# Substitutions in a minibinder against a LURP-one-related protein

The target was a LURP-one-related family protein from Colwelliaceae.

Target sequence: MATFKLKQKFLSITEKFEIKNEQDEIVYLVEGKFFSIGKRFTLFDNKENVLAEIKQKLLSFRPQFHILLNDGSHAQIIKTFLPLFSSRFLVTIDQPGAGARELEITGNFLSHEYSFTENGQVLAQVSKEMFSFRDTYGLEVHDESLNEIIVSLLIVIDAIHHGNDKN

Starting binder sequence: ESPEGFYKRLNKENGLSGLAAFFVKKILKEYENSEKAKGYISKEERIEIFEEQKEEVEDVPATEKEREILRQAFDFVIEKIKQ

All structures and binding outcomes here came from predictions of the complex, and none was measured.

## Step 1: K36N

Modeling suggested that the binder retained its affinity upon K36N. Neither lysine nor asparagine at this helix 2 position kept a steady contact with the target. The starting design remained the incumbent, the best design so far.

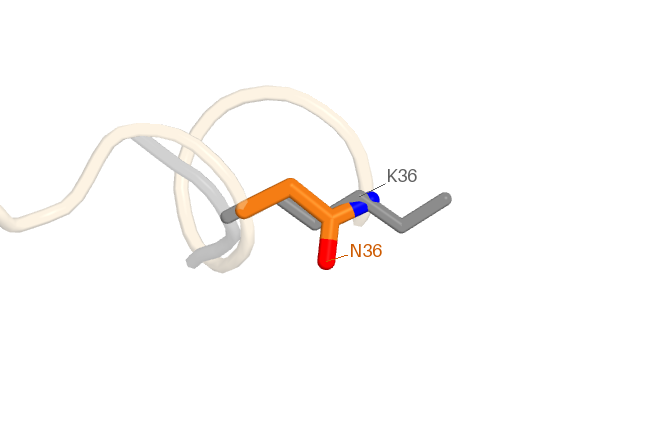
Binder K36N, with the old side chain gray and the new one orange; target residues, blue in close-ups, were too distant to draw here. In every panel, a dashed line is a polar contact in that particular model; the description keeps to bonds found in a majority of the models.

## Step 2: V60F

With V60F, predicted binding matched the incumbent's. Both residues at this binder loop position rested against target L59, but binder I27 lost its contact with that leucine. The larger ring may simply have redistributed the packing, and it was not kept.

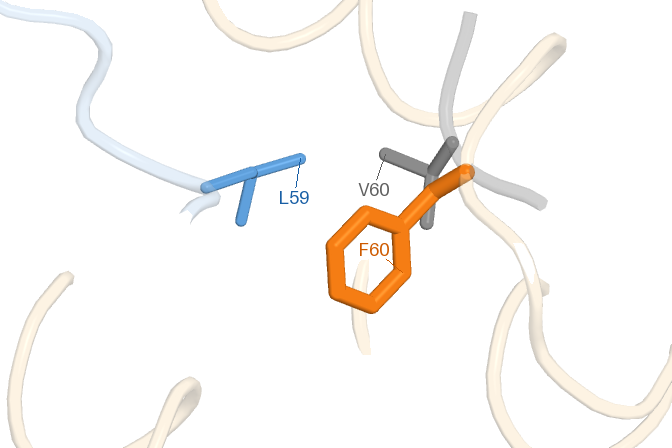
Binder V60F beside target L59.

## Step 3: I41V

Predicted binding worsened with I41V. Isoleucine in this binder loop had only grazed target F35 and S36, and the valine variant could not be placed reliably. Such light contacts did not explain the loss, and I41 stayed.

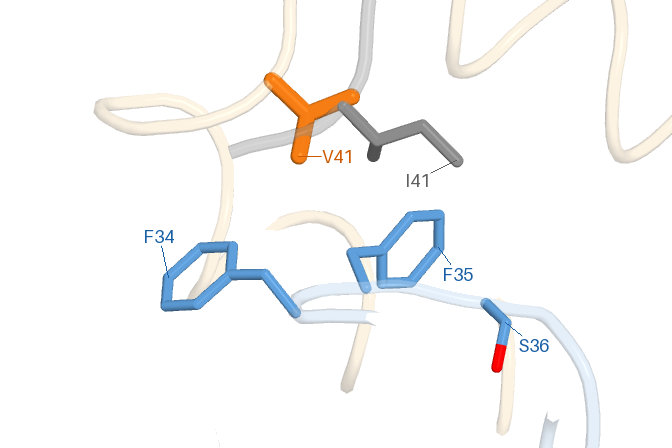
Binder I41V with target F34, F35 and S36.

## Step 4: I49V

On this prediction, I49V weakened binding. From helix 3, isoleucine had packed against target I37 and R40, whereas valine reached only I37. The extra carbon probably supplied useful reach, and isoleucine was retained.

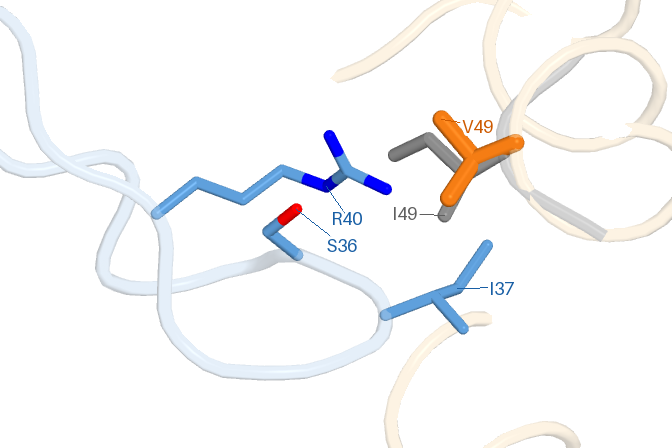
Binder I49V with target S36, I37 and R40.

## Step 5: A37L

Computationally, the binder carrying A37L bound less well than the incumbent. Alanine on helix 2 had touched target F35; leucine kept that contact and added target S36. The added contact did not account for the decline, and the substitution was dropped.

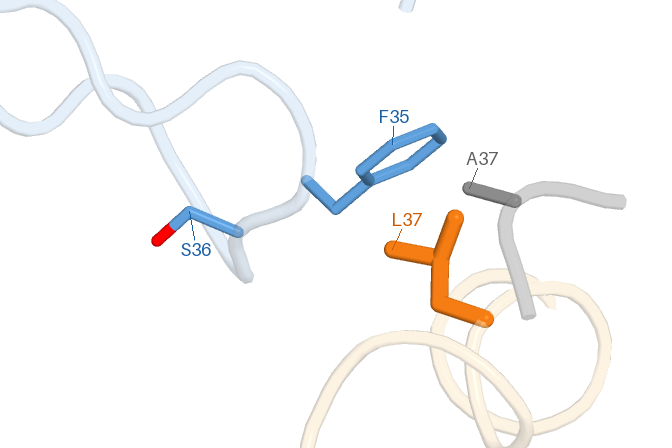
Binder A37L beside target F35 and S36.

## Step 6: E45N

In this binder, E45N reduced predicted binding. The helix 3 glutamate had formed a salt bridge with target K33, which neutral asparagine could not reproduce. That loss was a plausible cause, although the variant's placement was uncertain. E45 stayed.

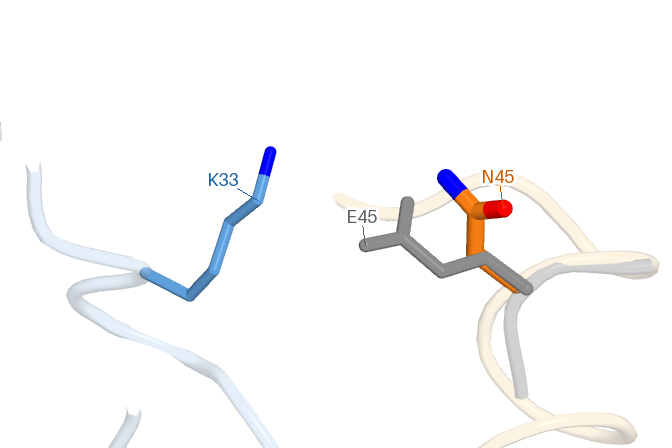
Binder E45N beside target K33.

## Step 7: E52T

Modeling suggested that the binder lost much of its affinity upon E52T. This helix 3 glutamate had formed salt bridges with target R40 and K55, and no dependable arrangement emerged with threonine. A short, uncharged side chain presumably could not satisfy this basic patch. The incumbent stood.

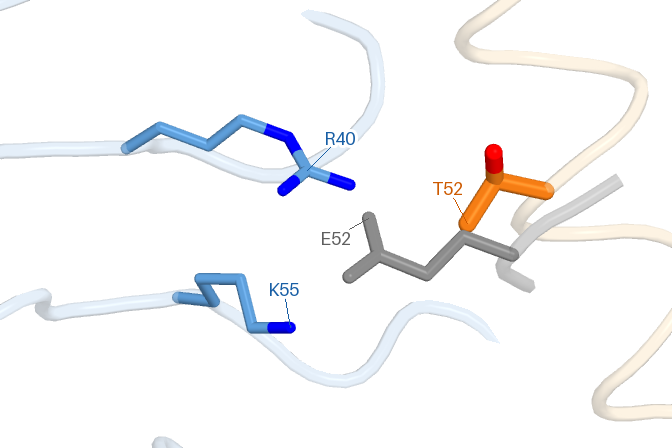
Binder E52T with target R40 and K55.

## Step 8: Q53F

With Q53F, the binder was predicted to hold the target far more tightly. Glutamine on helix 3 had touched target L58 and hydrogen-bonded to the backbone of target Q56 and L58. Phenylalanine gave up those bonds and packed against target I37 and L58.

Nearby, binder E56 gained packing against target K57 and L58 and a hydrogen bond to the L58 backbone, while binder K26 lost its packing on L58. The ring probably suited the greasy target side chains, with E56 taking over some backbone bonding. This variant became the incumbent.

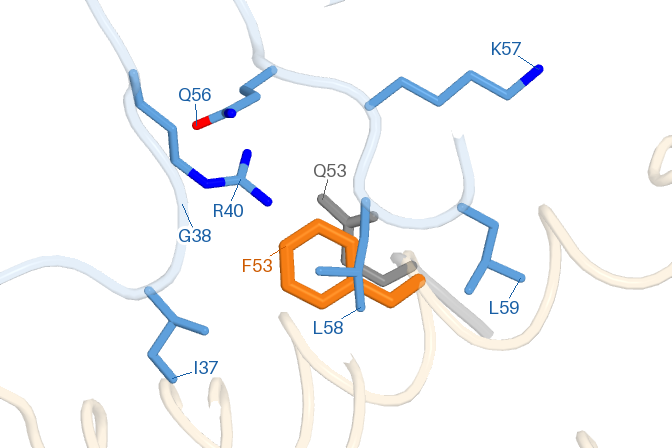
Binder Q53F among target I37, G38, R40, Q56, K57, L58 and L59.

## Step 9: F53I

Predicted binding worsened with F53I. Isoleucine still met target I37 and L58, but binder F74, on helix 4, lost contact with L58. Hydrophobicity alone was apparently insufficient at position 53, and phenylalanine stayed.

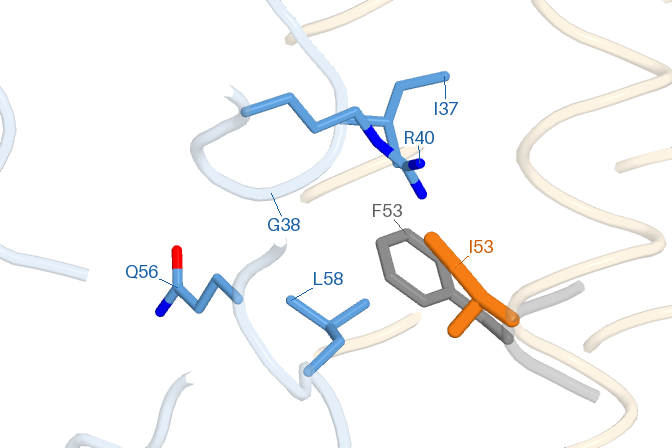
Binder F53I among target I37, G38, R40, Q56 and L58.

## Step 10: E56V

On this prediction, E56V made binding far weaker. The helix 3 glutamate had lain along target K57, L58 and L59, hydrogen-bonding to the backbone of L58 and L59. Valine's side chain could form no such bonds, perhaps explaining why the complex could not be modeled with confidence. E56 was retained.

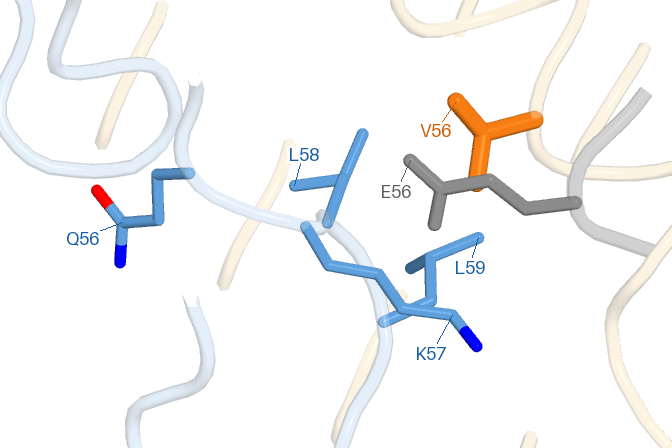
Binder E56V with target Q56, K57, L58 and L59.

## Step 11: F53L

Computationally, the binder carrying F53L bound comparably to the incumbent, which stayed in place. Leucine kept the contact with target L58 but not with target I37. Since isoleucine had touched both and fared worse, shape seemed to matter more than reaching I37. Isoleucine's branching close to the backbone may have fitted this helical site poorly.

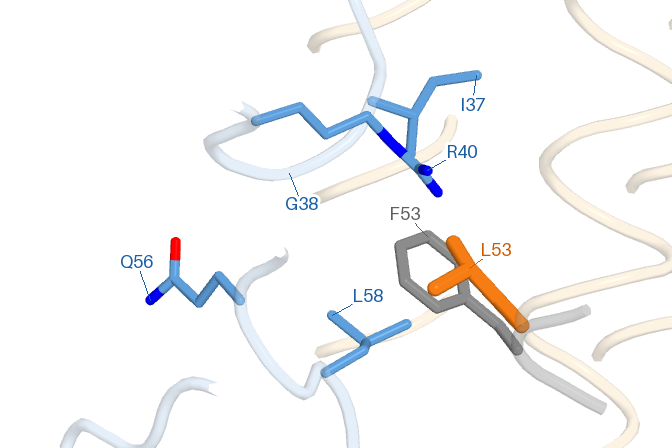
Binder F53L among target I37, G38, R40, Q56 and L58.

## Step 12: F22L

In this binder, F22L left predicted binding about the same. Leucine on helix 2 packed against target F61, as phenylalanine had. Binder F23 lost its contact with F61, and binder K26 lost its hydrogen bond to the target L58 backbone, apparently at little cost. The substitution was not adopted.

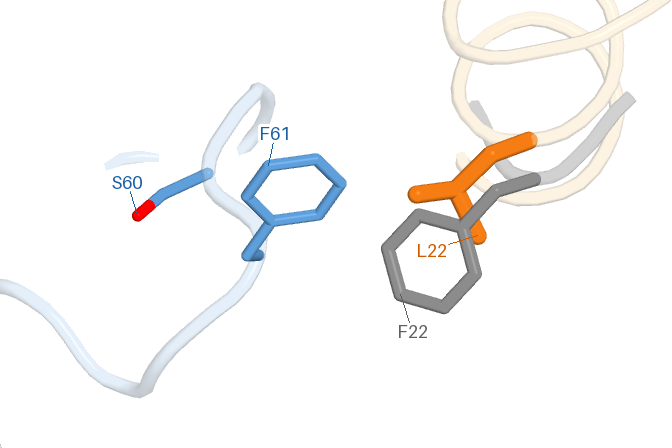
Binder F22L beside target S60 and F61.

## Step 13: L19R

Modeling suggested that affinity was preserved upon L19R. Like leucine, arginine at this helix 2 position leaned on target F61, possibly through the nonpolar part of its side chain. Binder K26 also regained packing against target L58, but the incumbent stood.

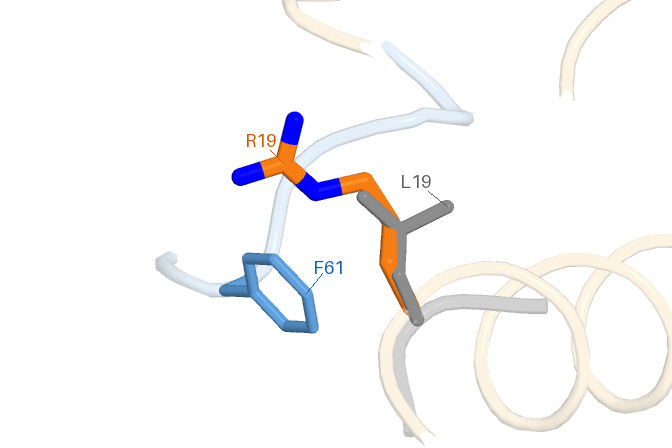
Binder L19R beside target F61.

## Step 14: A37F

With A37F, predicted binding was much like the incumbent's. Both residues touched target F35 from helix 2, and alanine was kept. Tolerance of a ring suggested that bulk alone had not caused leucine's earlier setback, although leucine had been tried before Q53F.

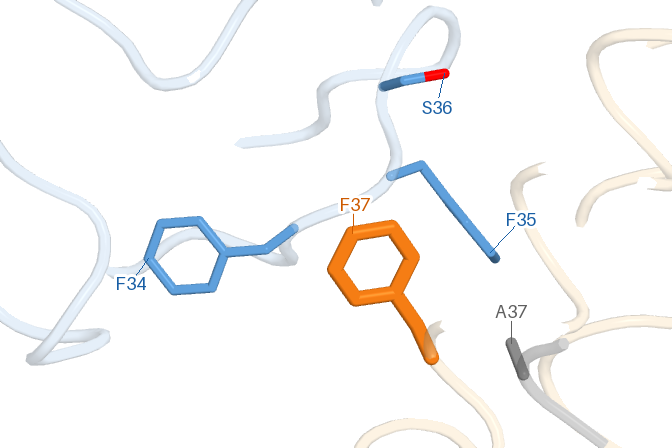
Binder A37F with target F34, F35 and S36.

## Step 15: K36N alongside Q53F

Predicted binding improved with K36N on the incumbent carrying Q53F. Position 36 had no steady target contact before or after, but the interface shifted. Binder K26 and K29 gained contact with target I37, and binder E30 with target F35. Meanwhile, binder S34 and I49 left I37, and binder Y40 left F35.

The benefit seemed indirect, perhaps arising from a different seating of this target loop. A substitution that had been neutral in the starting design thus joined Q53F in the new incumbent.

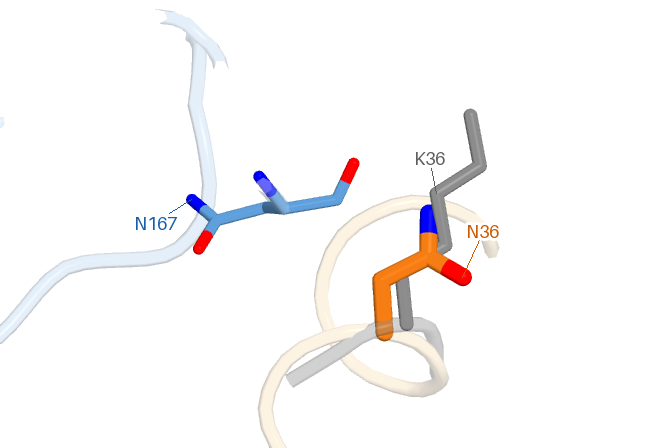
Binder K36N with target N167, the old binder laid onto the new pose.

## Step 16: R46P

On this prediction, R46P weakened binding. Arginine on helix 3 had packed against target F35, whereas proline only brushed target I37. The contacts just gained by binder K26, K29 and E30 disappeared. Binder S34 and I49 returned to I37, and binder Y40 hydrogen-bonded to its backbone. Proline, lacking a backbone amide hydrogen, may have disturbed the helix as well as removing the packing. R46 stayed.

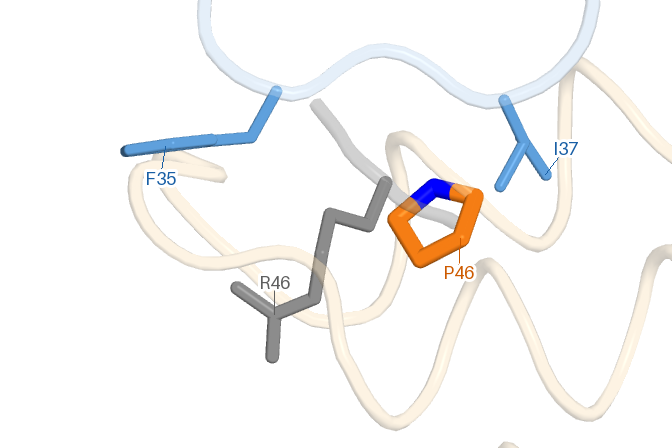
Binder R46P with target F35 and I37.

## Step 17: F23L

Computationally, the binder carrying F23L bound less favorably than the incumbent. The helix 2 phenylalanine had spanned target L59, S60 and F61, while leucine reached only L59. Binder L19 also lost target F61, and binder K26 and K29 lost target I37. New contacts from binder K26, S34 and Y40 to target L58, I37 and F35, respectively, apparently did not compensate. The broader ring was retained.

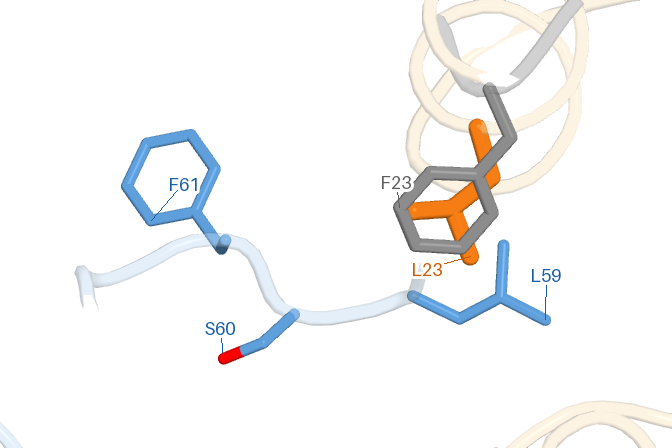
Binder F23L with target L59, S60 and F61.

## Step 18: F22Y

In this binder, F22Y did not appreciably alter predicted binding. Either ring on helix 2 rested against target F61, and the added hydroxyl found no new target partner. The incumbent stood.

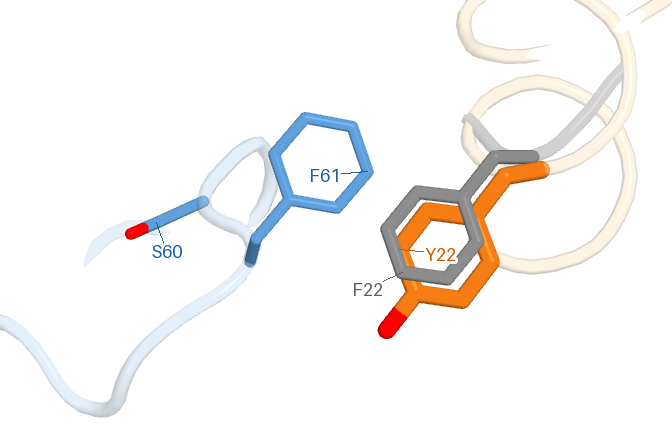
Binder F22Y beside target S60 and F61.

## The final design: Q53F and K36N

The best design overall carried Q53F and K36N. It was predicted to bind far better than the starting design, and its interface was modeled with confidence.

Final binder sequence: ESPEGFYKRLNKENGLSGLAAFFVKKILKEYENSENAKGYISKEERIEIFEEFKEEVEDVPATEKEREILRQAFDFVIEKIKQ

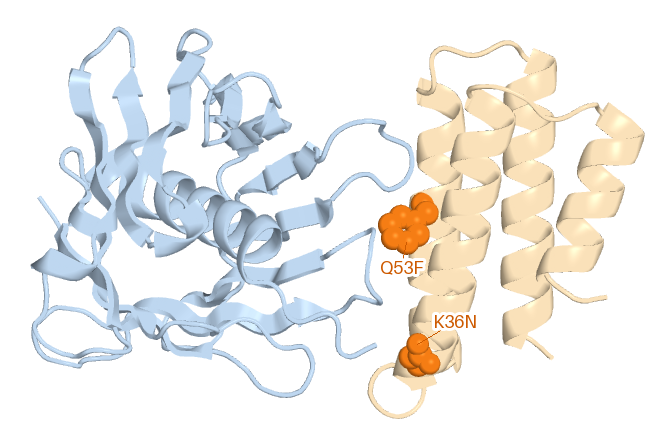
The whole final complex, with the target pale blue, the binder pale orange, and the binder's N36 and F53 side chains as orange spheres.

## What the predictions favored

The predictions favored hydrophobic cover for the target loops bearing F35, I37, L58, L59 and F61. On the binder, that meant phenylalanine or leucine at 53, phenylalanine at 23 and isoleucine at 41 and 49. They also favored glutamates along helix 3: E45 facing target K33, E52 facing target R40 and K55, and E56 bonding to the backbone of target L58 and L59. Asparagine at binder position 36 helped only once F53 was present, while positions 19, 22 and 60 tolerated the replacements tried without benefit.

The changes most strongly disfavored were replacing binder E52 or E56 with a short, uncharged side chain. The predictions also argued against asparagine at binder position 45, smaller side chains at 23, 41 and 49, glutamine or isoleucine at 53, leucine at 37 and proline at 46.